Antibody Fv substitutions against bacterial RsfS

The surface that the Fv covered on the ribosomal silencing factor RsfS comprised a largely hydrophobic face of β-strands, an adjoining loop and a helical stretch rich in aromatic residues, with acidic side chains around the edge.

Target sequence: MMQAQALLDLVKGTLLDSKGRDVHVLDVQKLTDITDFMVIVSGTSNVHIRSMTEKLVEAMHKQNLRPMGVEGTDPGDWVLIDCGDVVVHLMRPQTRDFYSLEKLWYSGKASDVLNV

Starting Fv: VH: QVQLVQSGAEVKKPGASVKVSCKASGYLFNYYPISWVRQAPGQGIEWMGWINPLIGDTNYAQKVQGRVTMTTDRSTSTAYMDLRSLRSDDTAVYYCARDNPSFLGNGLSLSAMSVWGQGTTVTVSS VL: DVVMTQSPLSLPVTLGQPASISCRSSQSLVYSEGNNLLNWFQQRPGQSPRRLIYKASNRDSGVPDRFSGSGSGTDFTLKISRVEAEDVGFYYCMQYLQLPYTFGGGTKVEIK

Predicted structure:
Amino acid sequence: MMQAQALLDLVKGTLLDSKGRDVHVLDVQKLTDITDFMVIVSGTSNVHIRSMTEKLVEAMHKQNLRPMGVEGTDPGDWVLIDCGDVVVHLMRPQTRDFYSLEKLWYSGKASDVLNV
Amino acid sequence: QVQLVQSGAEVKKPGASVKVSCKASGYLFNYYPISWVRQAPGQGIEWMGWINPLIGDTNYAQKVQGRVTMTTDRSTSTAYMDLRSLRSDDTAVYYCARDNPSFLGNGLSLSAMSVWGQGTTVTVSS
Amino acid sequence: DVVMTQSPLSLPVTLGQPASISCRSSQSLVYSEGNNLLNWFQQRPGQSPRRLIYKASNRDSGVPDRFSGSGSGTDFTLKISRVEAEDVGFYYCMQYLQLPYTFGGGTKVEIK
């Protein structure tokens, strides 16, 4: 089993290589025992979000890993990928801004914002 | 296939409690809040509350605050709504419904209540 | 609580003719630029509600294109361009800008 930090690094690297925008990482270990990290990334279109999703699944397969689930590919403006210790949210910028997810998680006392 | 399957009909006396189950399948249960609503005979729809399985947070409508407890069992992908101190005006069909993913307990969602259970009839009579 | 008012309460229509249902909220449902947090639901006789429209104007997957939602702020409309027999039932609007979620009183659509 890959360690949570190594999985996080794989996810971040793949999203950056796929031209994901504004990658933010939230440490949610104090809020839930379901996962360790949530990664939020913006895509420029539904097609871009689907492409990043496919590339992340492919990168995991190369490490003999499989996501536990992928949700939201139709219509594709918000996709959730459960990678186990890391959960990825791929969102259109307007959807992401609407929820203000990073700010709400910050007030929950668990976050790690990475400059990517 | 996304499905929510609820427990069967219940007949209760005033003062009793009822616990309705809502078993989810076909999606990642832990990441989607569940709302509970009810519809009295010949009446409109009333929201009772919701629960976020991810963080265990709940939010209850004021009318039922203090009488309702919403829980989940993540191992069976099942949500529960327990309503206590039943009265005759609690007679209704109770529904569970799935929201879009939410990280927080504030209930804010772009597309609330996307998939509904089949309903559970609860009759409270003396 | 946000009060949702629907009209008409009963809407008899002729098959193949248009139908229009109004929903008014006691306060604006605009959250941010162009996002109105209002859903429309259909409840056929003996069935659970089914979501038709989210964010005032977005049809759910599998909903026929004869259904359309419009409006902003406090005034919203659900239109059925050509009513079919299967469209009989109750229609409800719901706001989800703030908790508690609140529903309109419903509109019964029936064939005359």

All structures were modeled, and the effects on binding are computed estimates that were not tested experimentally. Binder residues are marked HC (heavy chain) or LC (light chain) and numbered sequentially along each chain; unmarked residues belong to the target. Each mutant was built on and compared with the template, the best design up to that point.

Mutant 1. Predicted affinity for HC Tyr31Met stayed about the same. In CDR-H1, the tyrosine had rested against Ile34, Leu80, Asp82 and Val87. Methionine kept only Leu80 and Val87, while nearby HC Leu28 picked up Leu80. A flexible nonpolar chain apparently covered enough of this hydrophobic patch to stand in for the ring. The template was kept.

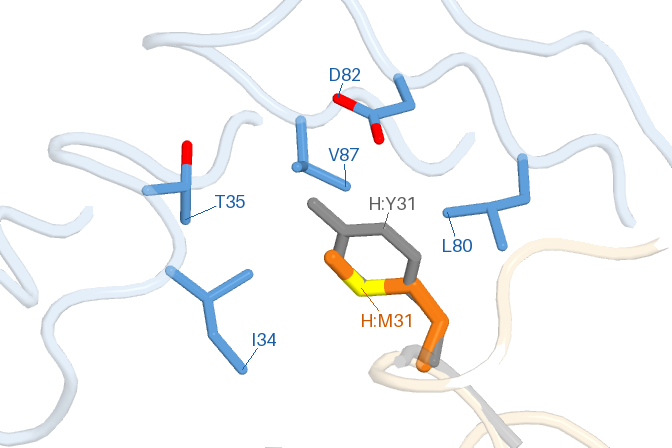
HC Tyr31Met beside Ile34, Leu80, Asp82 and Val87, with the old side chain in gray, the new one in orange and target residues in blue. Throughout, dashed lines are the polar contacts of just the one model drawn; the discussion ignores those that don't recur across predictions.

Mutant 2. Within CDR-H1, HC Leu28Pro + HC Tyr31Leu sharply decreased predicted affinity and was dropped. HC Leu28 had lain against Gly69 and Glu71, with a backbone hydrogen bond to the latter. The mutant could not be placed reliably on the target, so its contacts were unknown. Proline lacks an amide hydrogen and restricts the backbone, which could have disturbed that bond, though the loss of the HC Tyr31 ring may also have contributed.

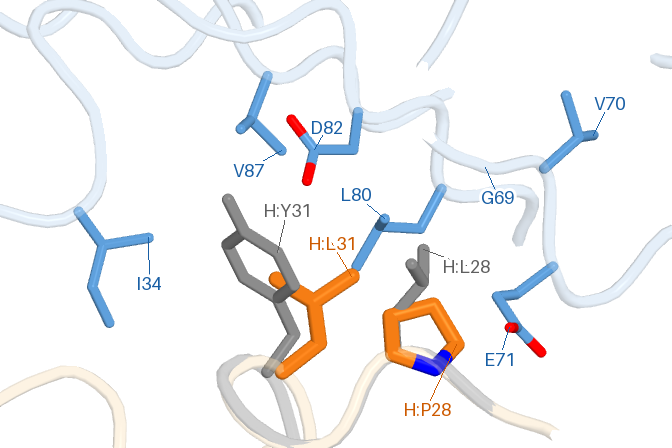
HC Leu28Pro + HC Tyr31Leu overlaid on the template's pose, near Ile34, Gly69, Glu71 and Leu80.

Mutant 3. Relative to the template, HC Leu28Phe + LC Ser32Thr greatly reduced predicted binding and was discarded. LC Ser32, in CDR-L1, had only grazed Phe98, whereas HC Leu28 sat directly on the strand at Gly69. An aromatic ring may have been too bulky there, but no trustworthy model of the complex emerged to show which substitution was responsible.

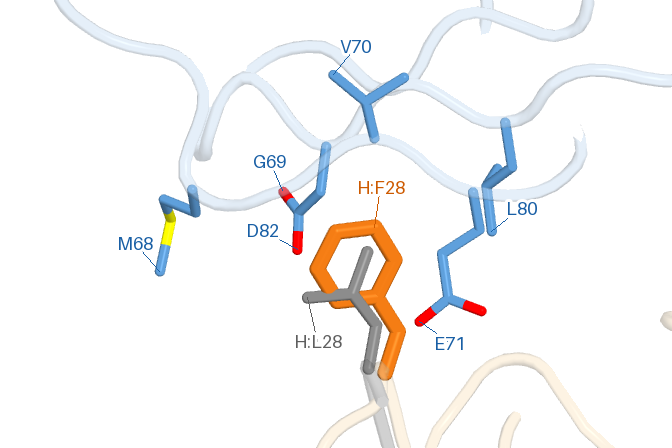
HC Leu28Phe with Met68, Gly69, Glu71 and Leu80.

Mutant 4. The HC Leu28Phe + HC Phe103Trp variant lost much of its predicted affinity and was set aside. HC Phe103, in CDR-H3, had nestled among Met38, His89 and Leu101, where tryptophan would need more room. The binding mode was again uncertain. A second large loss with HC Leu28Phe cast suspicion on that substitution without isolating it.

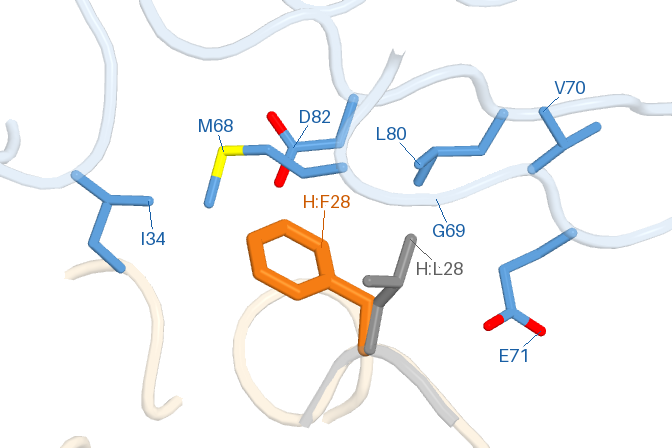
HC Leu28Phe overlaid on the template's pose, near Gly69, Glu71, Leu80 and Asp82.

Mutant 5. Predicted affinity after HC Leu28His + HC Leu54Gln was much reduced, and the template stood. HC Leu54, in CDR-H2, had contacted Ile34, Met38 and Trp105 and formed a backbone hydrogen bond to Thr32. Both substitutions put polar groups where leucines had been packed, a plausible cost, although the model was too uncertain to confirm it.

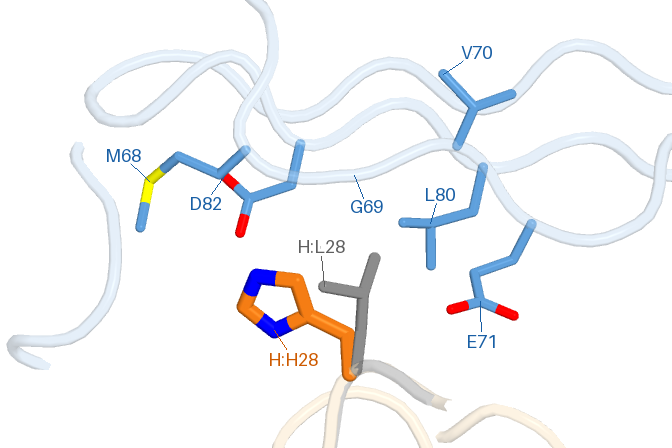
HC Leu28His overlaid on the template's pose, near Met68, Gly69, Glu71 and Leu80.

Mutant 6. With LC Asn35Tyr, binding was predicted to be better. The asparagine, in CDR-L1, had only brushed Gln94 and Phe98, whereas tyrosine settled against Gln94. The larger side chain probably bridged a gap to the target helix. As the sole substitution it could be credited with the gain, and this mutant became the template.

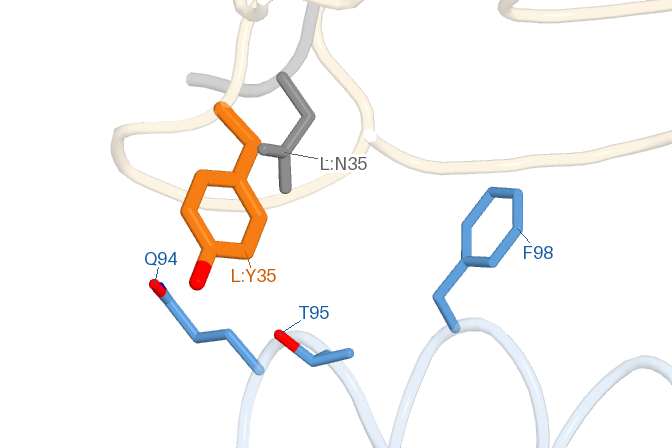
LC Asn35Tyr with Gln94, Thr95 and Phe98.

Mutant 7. Predicted affinity for HC Leu28Asp + HC Asn100Trp went down steeply, and neither substitution was kept. No dependable placement was obtained. Aspartate would have brought negative charge close to Glu71 and Asp82. Tryptophan may also have crowded CDR-H3, where HC Asn100 had made only glancing contact with Trp78 and Tyr99.

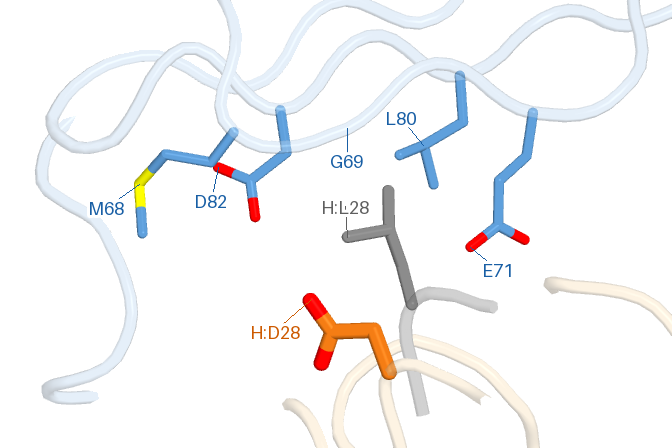
HC Leu28Asp with Gly69, Glu71, Leu80 and Asp82.

Mutant 8. Within CDR-H3, HC Phe103Leu + HC Leu108Ile did not appreciably alter predicted affinity. In this template HC Phe103 touched Met38, His89 and Tyr99; leucine exchanged Met38 for Ile40 and held the others. HC Ile108 met Phe98 as the leucine had, and HC Leu28 gained Asp82. Similar hydrophobic coverage probably explained the similar result, and the template was retained.

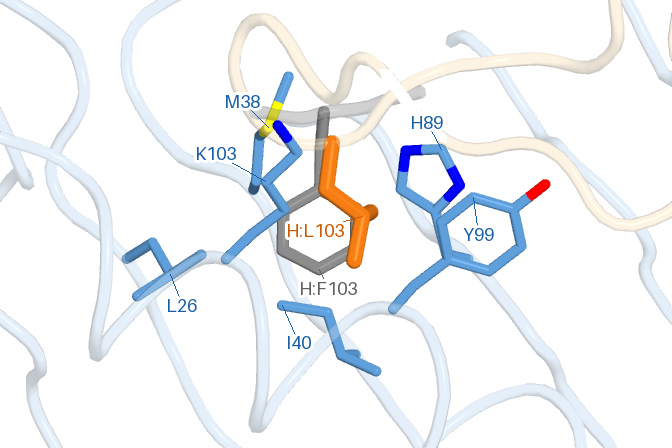
HC Phe103Leu with Met38, Ile40, His89 and Tyr99.

Mutant 9. HC Leu104Phe did essentially nothing to predicted binding and was not carried forward. This CDR-H3 side chain moved from Lys103 to the target's own Leu104. The ring seemed to trade one contact for another of similar value.

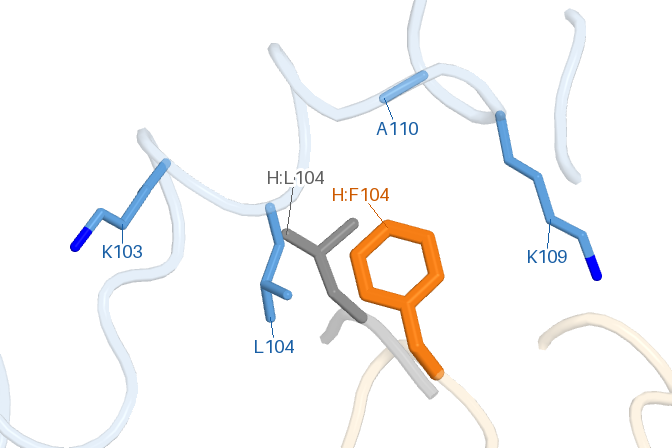
HC Leu104Phe with the target's Lys103, Leu104 and Lys109.

Mutant 10. The HC Asn100Asp + HC Phe103Leu variant gained predicted affinity and became the template. HC Asp100 remained marginal, skimming Tyr99 but no longer Trp78. HC Leu103 kept Met38 and His89 and gave up Tyr99, while HC Leu28 reached Asp82. These contacts did not explain the gain. HC Phe103Leu had been part of a neutral pair in mutant 8, which hinted at a role for the aspartate, but neither was tried alone.

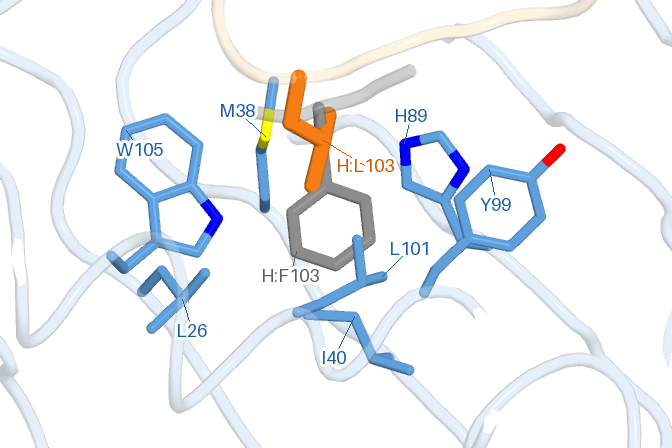
HC Phe103Leu with Met38, His89, Tyr99 and Leu101.

Mutant 11. Predicted affinity after HC Ile55Trp + HC Leu110Tyr was essentially unchanged. In CDR-H2, HC Ile55 had hardly reached Leu31, whereas tryptophan spread over Val28, Leu31, Thr32 and Met38. In CDR-H3, HC Tyr110 added Thr95 while preserving the leucine's contacts with Phe98 and Tyr99 and its backbone hydrogen bond to Tyr99. HC Pro101 also gained Leu80, and HC Leu103 gained Met91. Why the extra packing brought no benefit was unclear, and the template stayed.

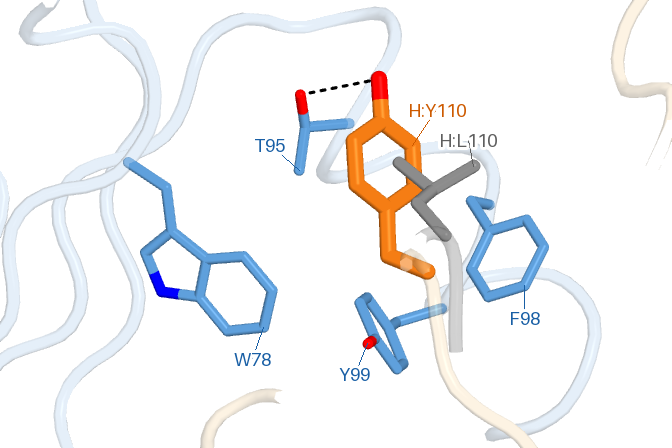
HC Leu110Tyr with Trp78, Thr95, Phe98 and Tyr99.

Mutant 12. With HC Tyr31Phe + HC Leu110Phe, binding was predicted to be comparable, so the pair was not adopted. HC Phe31 retained all the tyrosine's neighbors, suggesting that the hydroxyl was dispensable. HC Phe110 likewise kept Phe98, Tyr99 and the backbone hydrogen bond, although HC Leu28 lost Leu80.

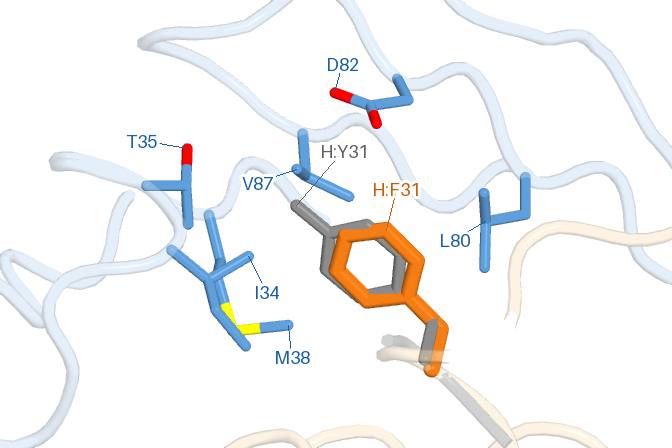
HC Tyr31Phe with Ile34, Leu80, Asp82 and Val87.

Mutant 13. Predicted affinity for HC Leu54Phe + LC Tyr31Lys went up, making this the template. HC Phe54 kept the backbone hydrogen bond to Thr32 and the packing against Thr32 and Ile34, and extended to Thr35 and Met38. In CDR-L1, lysine lay against Phe98 as the tyrosine had, and LC Glu33 joined it there; HC Leu28 lost Leu80. Fuller coverage of the target loop may have helped, as may a lysine beside an aromatic ring, but the contributions could not be separated.

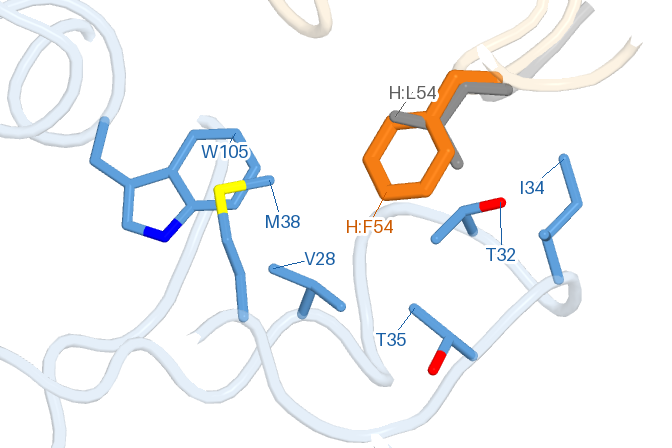
HC Leu54Phe with Thr32, Ile34, Thr35 and Met38.

Mutant 14. Within the heavy chain, HC Tyr31Thr + HC Ile55His greatly decreased predicted affinity and was dropped. The modeled complex was too uncertain for contacts to be read. Short, polar threonine probably could not cover Leu80 and Val87 as tyrosine, phenylalanine and methionine had. HC Ile55 had been only loosely in touch with Leu31, but harm from histidine could not be excluded.

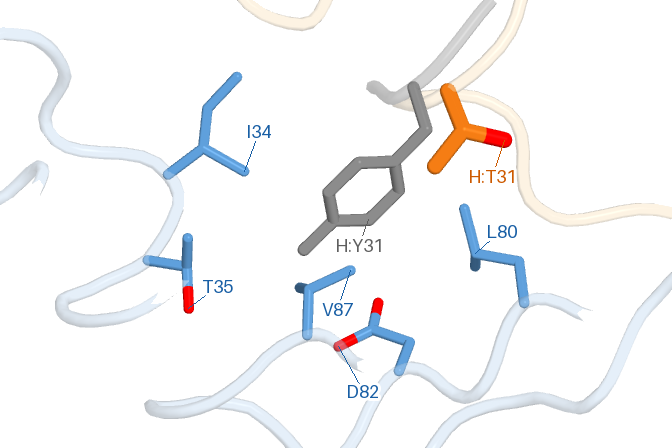
HC Tyr31Thr with Ile34, Leu80, Asp82 and Val87.

The best design was mutant 13, carrying HC Leu54Phe + HC Asn100Asp + HC Phe103Leu + LC Tyr31Lys + LC Asn35Tyr. It was predicted to bind far better than the starting Fv, and its interface was modeled with confidence.

Final Fv: VH: QVQLVQSGAEVKKPGASVKVSCKASGYLFNYYPISWVRQAPGQGIEWMGWINPFIGDTNYAQKVQGRVTMTTDRSTSTAYMDLRSLRSDDTAVYYCARDDPSLLGNGLSLSAMSVWGQGTTVTVSS VL: DVVMTQSPLSLPVTLGQPASISCRSSQSLVKSEGYNLLNWFQQRPGQSPRRLIYKASNRDSGVPDRFSGSGSGTDFTLKISRVEAEDVGFYYCMQYLQLPYTFGGGTKVEIK

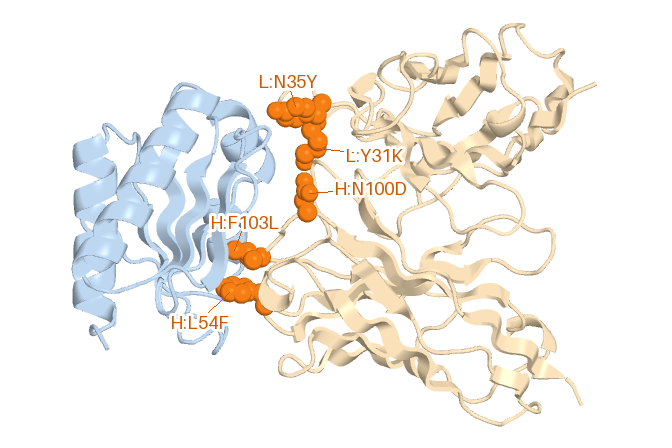
The final complex, with the target in pale blue, the binder in pale orange and side chains that differ from the start as orange spheres.

Overall, the predictions favored hydrophobic coverage of the strands and loop: leucine at HC 28 over Gly69 and Glu71, an aromatic residue or methionine at HC 31 over Leu80 and Val87, phenylalanine at HC 54 against Ile34 and Met38, and leucine at HC 103, alongside HC Asp100, against Met38 and His89. On the helix, they favored tyrosine at LC 35, with LC Lys31, LC Glu33 and LC Leu37 around Phe98 and leucine or an aromatic residue at HC 110 against Tyr99. Backbone hydrogen bonds from HC 28, 54 and 110 supported this packing in the final model, as did a hydrogen bond from HC Tyr32 to Glu71 and salt bridges from HC Arg74 to Asp33 and HC Asp57 to Lys109.

The predictions argued most consistently against replacing HC Leu28, and more tentatively against threonine at HC 31 or glutamine at HC 54, although each of these was tried only with a second substitution. Added bulk at HC 55, 104 or 110 was tolerated but brought no predicted gain.